Designing a minibinder against a Xanthomonas dihydrodipicolinate synthase family protein

A site made of strands and glycine-rich loops poses two chemical problems: its exposed backbone needs hydrogen-bond partners, and its nonpolar side chains need cover from water. Here a 92-residue minibinder meets such a site on a dihydrodipicolinate synthase family protein from Xanthomonas. All structures and binding outcomes below are predictions, with no experimental measurements behind them.

Target: MSLSGIITALATPFGPDGALDLDAWRRLLEQQLHGGVQGIVVAGSTGEAAALSDEEYDTLLRAAVAQVAGRVPVLAGTGLSGTAKTIAQTRRAAALGAQYALVVTPPYVRPTQAGLHAHFLAVADNGGVPGVLYNV

Starting binder: QILLDEDRFALFLDKSDFEQLNADLDDPEKYRLENKDYELYVAKDEDSDNYYIIVKDKDGEEQGSVKVTEKNLKYFLKGPPGADSILIVPEQ

Here is the predicted structure of the unmutated complex.
């Protein structure tokens, strides 16, 4: 399946106690689908991946995959500070049902273009799902 | 960007672009958005009630388009609620 169209990267809703607000999350997902988006990114926003625990990430992504129910592709943000960590996170996202990975350039590192290319190739070759690469 | 094949790219709109998305225009074909890499335009499909979102590079060369319904276009132009960023992948 080819990825195309308008794809929204969604903010993670938290309740006043700092816990995930899954009811708000499900409503937000349905709002995007009603609006006619052609794809949804979970945990893809700048800074959000650092704020989510592993358990929160899994819960958020699993709930999105279940709610979307194959109506559009679900992409997961998987870009982390190193290639090995990014591959591991991409495999994890694939196991949870993501169909694509959004891989942003690593934070706090200014790699050469050759190093960046090698990073993305390694993620594409080892991640288990197609990558969508975002180069800042 | 590296996408699914060598001829495709994605336009990424971040929060600084969202000011330009908060448009409520009587004529969507007047809408324009520009960021550091691309320009984005809206055109009406002459044969339907649909629209195209058209992406051009800084040299003015069309990189592709996305066909959208009027409903989808209005949702996009207002800046979708709860979105931190938007990825646009032309259909090429």
């Amino acid at each position: 399946m080819s990825l195309s169209g308008i794809i929204t990267a969604l903010a993670t809703p938290f309740g006043p106690d700092g816990a995930l607000d899954l009811d708000a999350w499900r409503r937000l997902l349905e709002q995007q689908l009603h609006g006619g988006v052609q794809g949804i990114v979970v945990a893809g926003s700048t800074g959000e991946a650092a704020a989510l625990s592993d358990e929160e990430y899994d819960t958020l992504l699993r709930a999105a995959v279940a709610q979307v129910a194959g109506r559009v592709p679900v992409l997961a943000g998987t870009g982390l500070s190193g290639t090995a960590k990014t591959i591991a996170q991409t495999r994890r996202a694939a196991a949870l049902g993501a169909q694509y990975a959004l891989v942003v350039t690593p934070p706090y590192v200014r790699p050469t273009q050759a190093g960046l290319h090698a990073h993305f190739l390694a993620v594409a070759d080892n991640g288990g799902v197609p990558g969508v690469l975002y180069n800042v | 960007q590296i996408l699914l094949d060598e001829d495709r790219f994605a336009l990424f709109l971040d929060k600084s672009d969202f000011e330009q998305l908060n448009a409520d225009l009587d004529d969507p074909e007047k809408y324009r958005l520009e960021n550091k890499d691309y320009e984005l335009y809206v055109a009406k499909d002459e044969d339907s009630d649909n629209y195209y979102i058209i992406v051009k590079d800084k040299d003015g060369e069309e990189q592709g388009s996305v066909k959208v319904t009027e409903k989808n276009l209005k949702y996009f132009l207002k800046g979708p609620p709860g979105a931190d960023s938007i990825l646009i992948v032309p259909e090429q």

The binder's fifth strand pairs with target I7 and A9, its second helix lies along target Q32 to V37, and its N-terminal loop meets target V132 to Y134. Residues belong to the binder unless marked as the target's. Each design is made from the baseline, the best design so far, and its mutations are carried forward only if it improves on that baseline.

1. R8L, P80Y and G82L replace an arginine hydrogen-bonded to target L3, a proline against target T8 and a glycine paired with the backbone of target A11. They are expected to weaken the complex. Y80 and L82 find new packing, but both hydrogen bonds disappear, as does the one from Y75 to target Q32. The new tyrosine may crowd Y75.

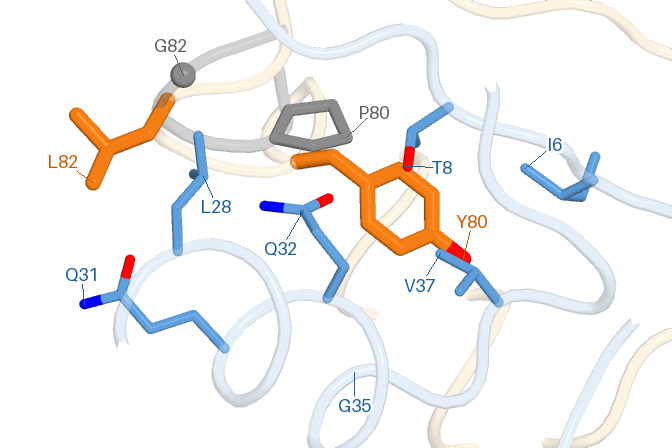
P80Y and G82L near target T8, L28 and V37, with old side chains gray, new ones orange and target residues blue. Dashes in these pictures mark polar contacts in a single prediction; only those that persist from model to model count as bonds in the text.

2. Y75Q and A83V change a tyrosine that hydrogen-bonds to target Q32 and covers target G35 and V37, and an alanine against target T8. The pair is predicted to disfavor binding. Q75 only grazes the target, and although V83 keeps its contact, P80 leaves target T8 and P81 loses its hydrogen bond to target Q32. Glutamine probably cannot replace the ring's broad surface.

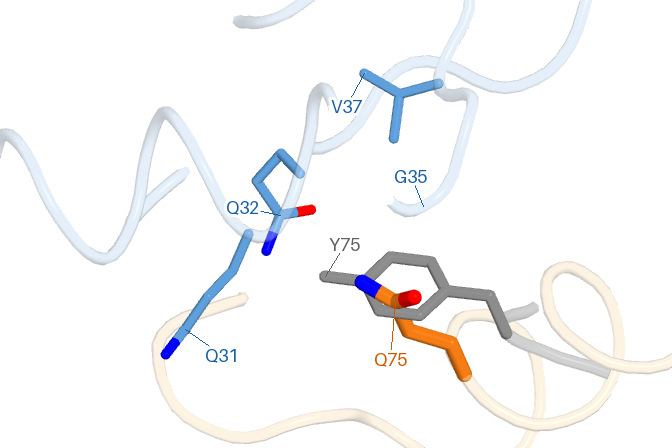
Y75Q beside target Q32, G35 and V37.

3. R8I, N72G and L87I alter residues touching target L3, G36 and I7, respectively. In the model, this variant seems to bind about as strongly as the baseline. I8 and G72 contribute little, while I87 keeps the backbone bond to target I7 and reaches target L102, perhaps offsetting those losses.

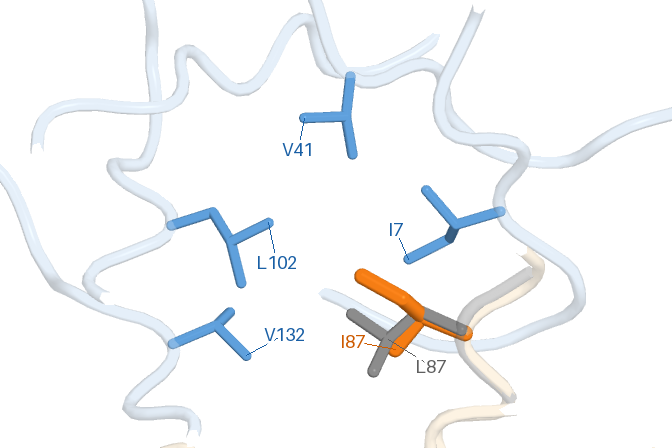
L87I beside target I7 and L102.

4. L3K, R8Q and E91Y replace a leucine on target V132, the arginine bonded to target L3 and a glutamate brushing target S4. Against the baseline, the variant loses on predicted affinity. Q8 keeps the bond, Y91 rests on target S4, and K3 pairs with target Y134, which F12 no longer covers. The lost nonpolar packing may outweigh the gains.

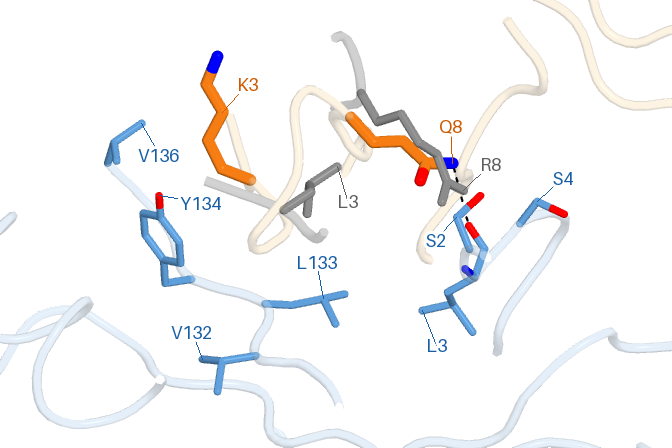
L3K and R8Q near target L3, V132 and Y134.

5. P81Q and L87W change residues whose backbones bond to target Q32 and I7. A weaker complex is expected. W87 keeps its bond and reaches target V41, L75 and L102, but Q81 loses its bond, P80 leaves target T8 and V89 leaves target L3. Extra packing at one position apparently fails to repay losses elsewhere.

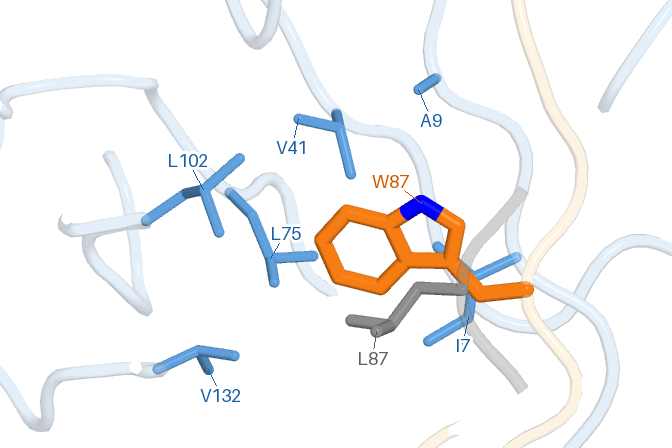
L87W among target I7, V41, L75 and L102.

6. V89G and E91D remove a valine that touches target L3, S4 and I7 and pairs with target G5, and shorten the glutamate near target S4. They are predicted to disfavor binding strongly. The binder moves, G89 pairs with target L3, D91 has no lasting contact, and the strand bonds to target I7 and A9 break. Valine plausibly holds the strand in register, which flexible glycine would do poorly.

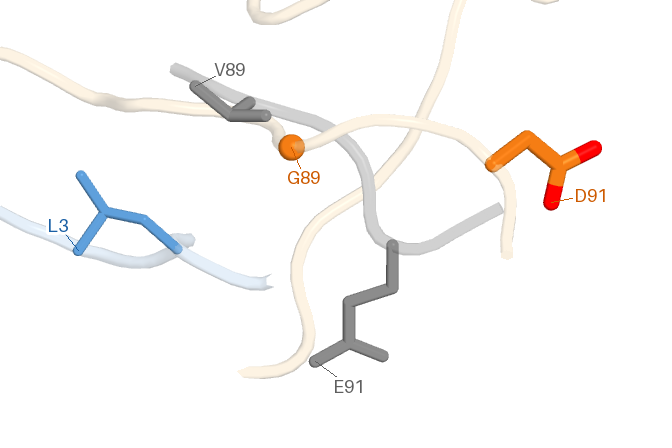
V89G and E91D near target L3, with the old binder superposed on the new pose.

7. L3M, F76W and S85F alter residues lying against target V132 and I6, and a serine paired with target A9. The modelled variant seems to bind far less strongly than the baseline. M3 pairs with target L133 and W76 stays on target I6, but F85 trades its backbone bond for contact with target I6 and T8, while P80 and P81 lose contacts. Two enlarged side chains may overfill the space around target I6.

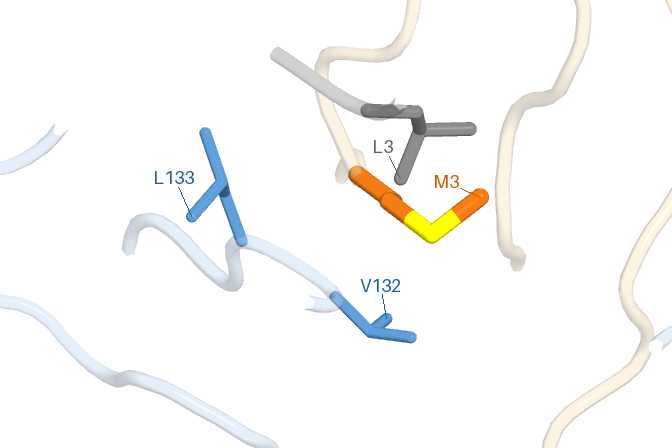
L3M near target V132 and L133, with the old binder superposed on the new pose.

8. I2W and N72Q replace an isoleucine paired with the backbone of target L133 and an asparagine against target G36. The variant wins on predicted affinity and becomes the baseline. W2 covers target V132 and L133, and Q72 adds a hydrogen bond to the backbone of target G36. The broader nonpolar surface and the amide's longer reach could each help, but their effects are not separated.

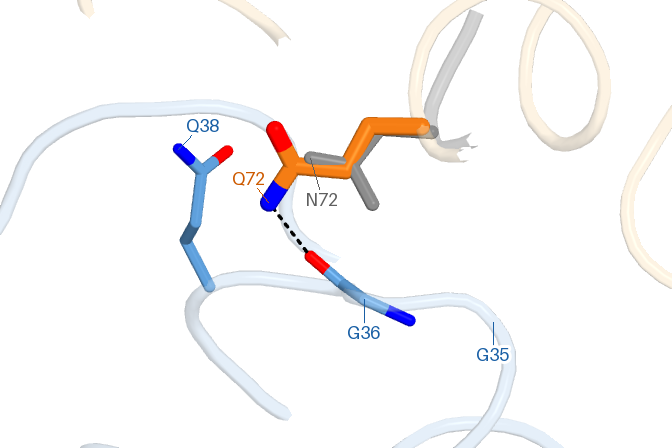
N72Q beside target G35, G36 and Q38.

9. F76A, D84M and S85A change the ring on target I6 and both residues paired with target A9, including an aspartate near the like-charged target E48. They are expected to weaken the complex greatly. A76 still touches target I6 and M84 keeps its backbone bond, but the binder repositions, A85 loses its bond, and I86 replaces L87 opposite target I7. Slipped strand pairing probably outweighs any relief of repulsion.

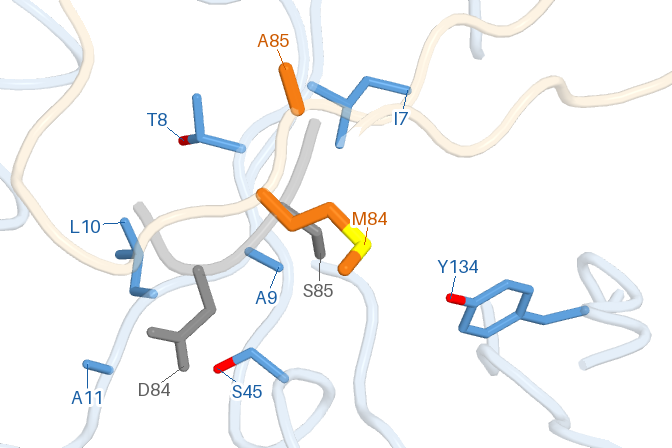
D84M and S85A along target I7 to A11.

10. I53W, V66I and A83L enlarge residues touching target I6, G5 and T8, respectively. In the computation, they strongly disfavor binding. All three keep their partners, yet Y75 leaves target V37, P80 leaves target T8 and P81 loses its bond to target Q32. The added bulk may prop the surfaces apart.

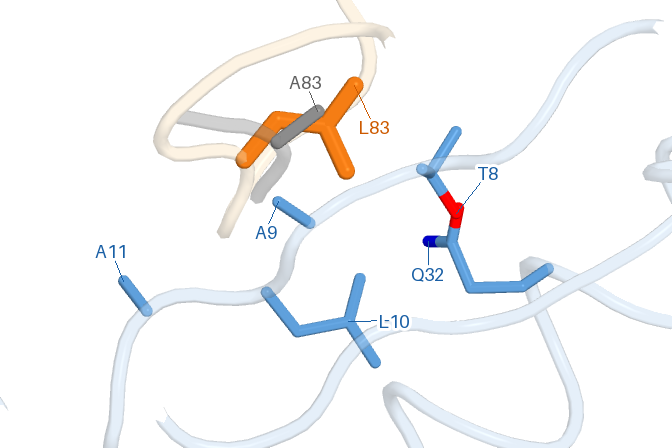
A83L near target T8 and Q32.

11. L4I and S85L replace a leucine on target V132 and the serine paired with target A9. The variant seems, as modelled, to bind less strongly than the baseline. I4 retains its contact, but L85 loses the backbone bond, and P80 and P81 again lose contacts. Phenylalanine, alanine and leucine all lack that bond, suggesting that serine offers more than small size.

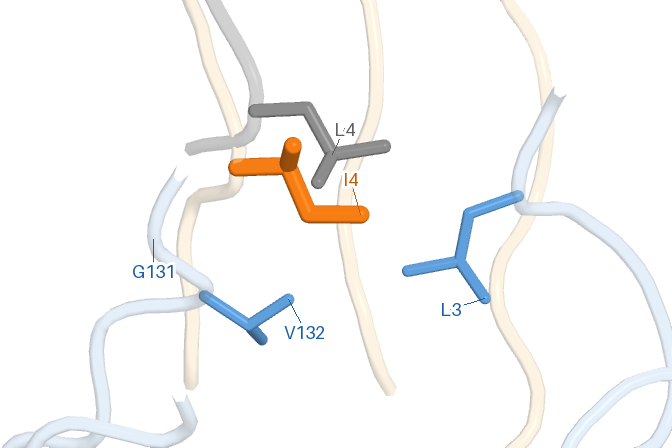
L4I near target G131 and V132.

12. L3W and G82K change a leucine skimming target G131 and L133 and the glycine paired with target A11. Against the baseline, the variant loses on computed affinity. W3 remains loosely engaged, while K82 keeps its bond and reaches target L28. These contacts do not explain the loss.

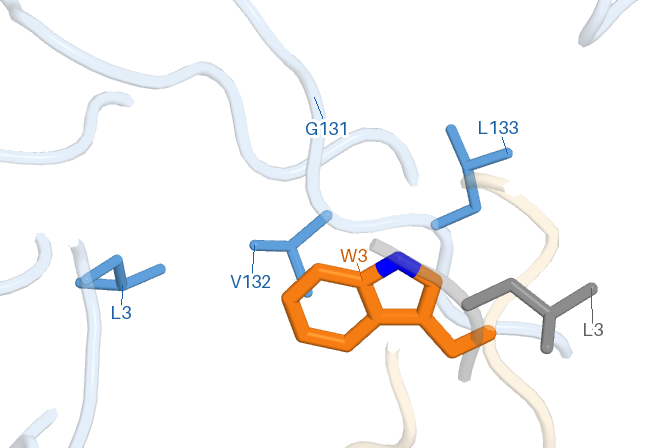
L3W beside target G131, V132 and L133.

13. Q1S, L25P and F76L alter a glutamine lightly touching target L133 to N135, a loop leucine without lasting target contact, and the ring on target I6. They are expected to strengthen the complex, and this design becomes the baseline. S1 and L76 keep the same partners, P25 gains none, and K71 adds contact with target G35. Leucine may fit better, or proline may stiffen its loop, but the contacts leave the cause open.

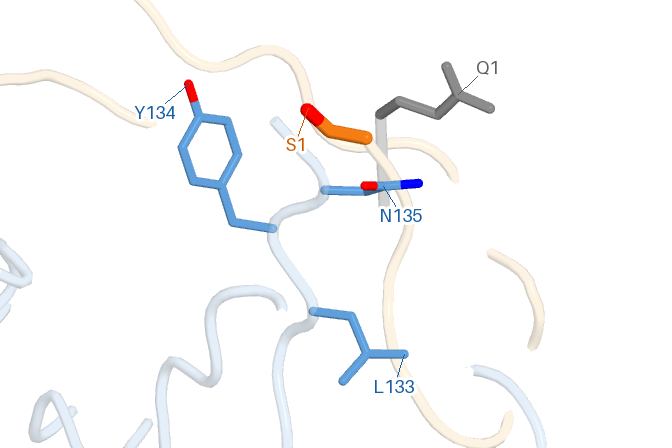
Q1S beside target L133, Y134 and N135.

14. D5S and L87M replace an aspartate grazing target P130 and G131 and the leucine paired with target I7. Their predicted influence on binding is neutral. S5 stays peripheral, and M87 keeps the pairing and reaches target V132. However, W2 loses the backbone bond it makes to target L133 in the baseline, and L4 leaves target F120 and A124, so gains and losses may cancel.

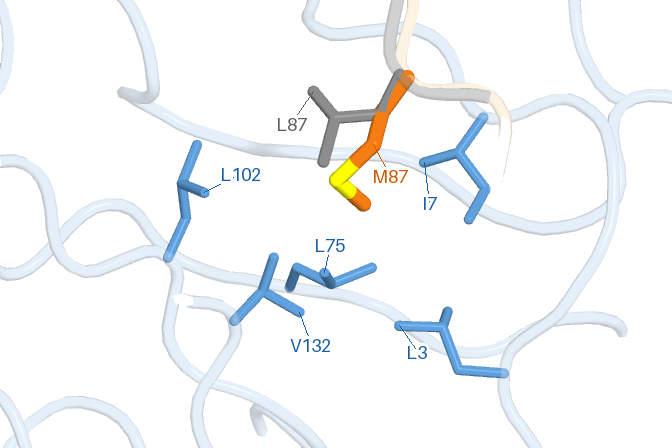
L87M near target I7 and V132.

15. Y75Q, K78E and I86V change the tyrosine on target Q32, G35 and V37, a lysine with no regular target partner, and an isoleucine brushing target I6 to T8. In the model, the variant seems to bind far less strongly than the baseline. Q75 retains only target G35, while contacts at 78 and 86 are unchanged. This again implicates the tyrosine, although the charge reversal could contribute.

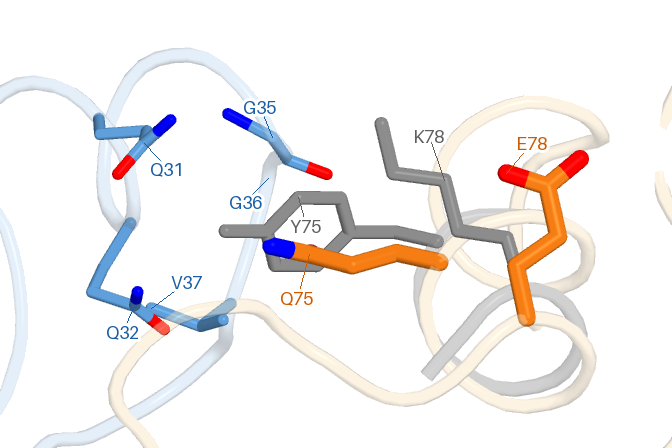
Y75Q and K78E with target Q32, G35 and V37.

16. V68I, L76W and V89L enlarge two residues on target I6 and the valine paired with target G5. The variant loses to the baseline on predicted affinity. I68 and W76 stay on target I6, but the binder settles differently and L89 loses its backbone bond and close packing. Since glycine here also accompanies a displaced binder, valine's shape may matter.

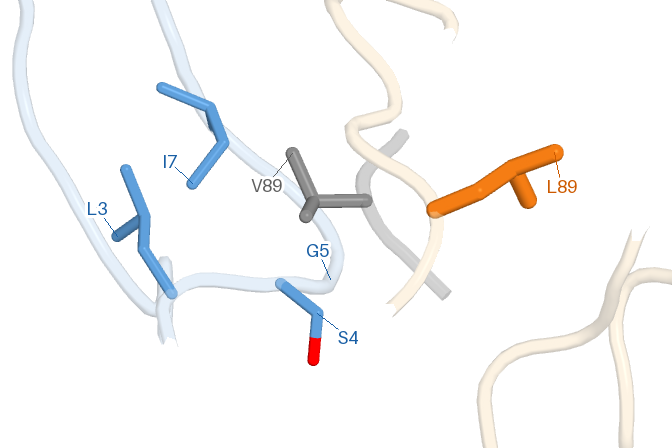
V89L near target L3, S4, G5 and I7.

17. W2N, R8K and L87E replace residues hydrogen-bonded to the backbones of target L133, L3 and I7, respectively. They are expected to leave the strength of the complex about unchanged. In an altered pose, N2 touches target V136, K8 pairs with target Y134, and E87 keeps its strand bond and adds a hydrogen bond to target N135. These gains may compensate for contacts lost by L3 and L4.

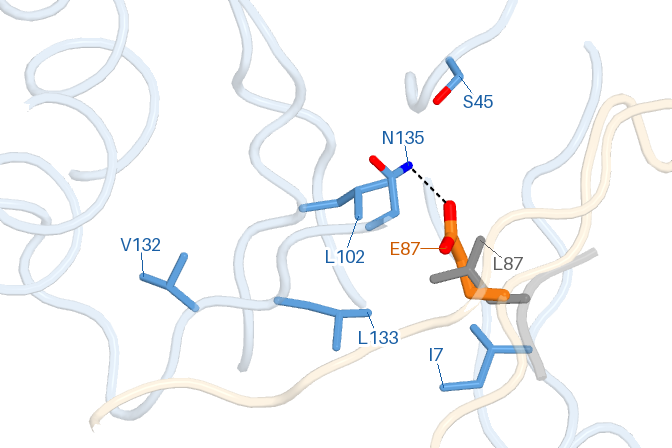
L87E near target I7, L133 and N135.

The best predicted binder is design 13, which carries Q1S, I2W, L25P, N72Q and F76L.

Final binder: SWLLDEDRFALFLDKSDFEQLNADPDDPEKYRLENKDYELYVAKDEDSDNYYIIVKDKDGEEQGSVKVTEKQLKYLLKGPPGADSILIVPEQ

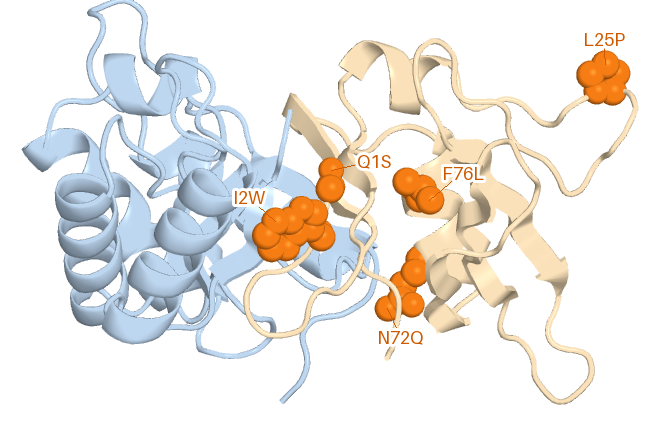
The final complex, with the target pale blue, the binder pale orange and side chains that differ from the start as orange spheres.

Because every design combines mutations, preferences at single positions are inferences. The predictions favor intact backbone pairing from G82, D84, S85, L87 and V89 to the stretch from target G5 to A11, with glycine at 82, serine at 85 and valine at 89. Position 87 is more permissive, since designs with isoleucine, methionine or glutamate tie.

Around this strand, the predictions favor tyrosine at 75 for packing and a hydrogen bond, glutamine at 72 to reach target G36, a medium-sized nonpolar residue at 76, and a nonpolar loop from W2 to L4 over target G131 to L133. They disfavor added bulk facing target I6 and T8, changes that pull P80 and P81 from their contacts, and any slip in strand register.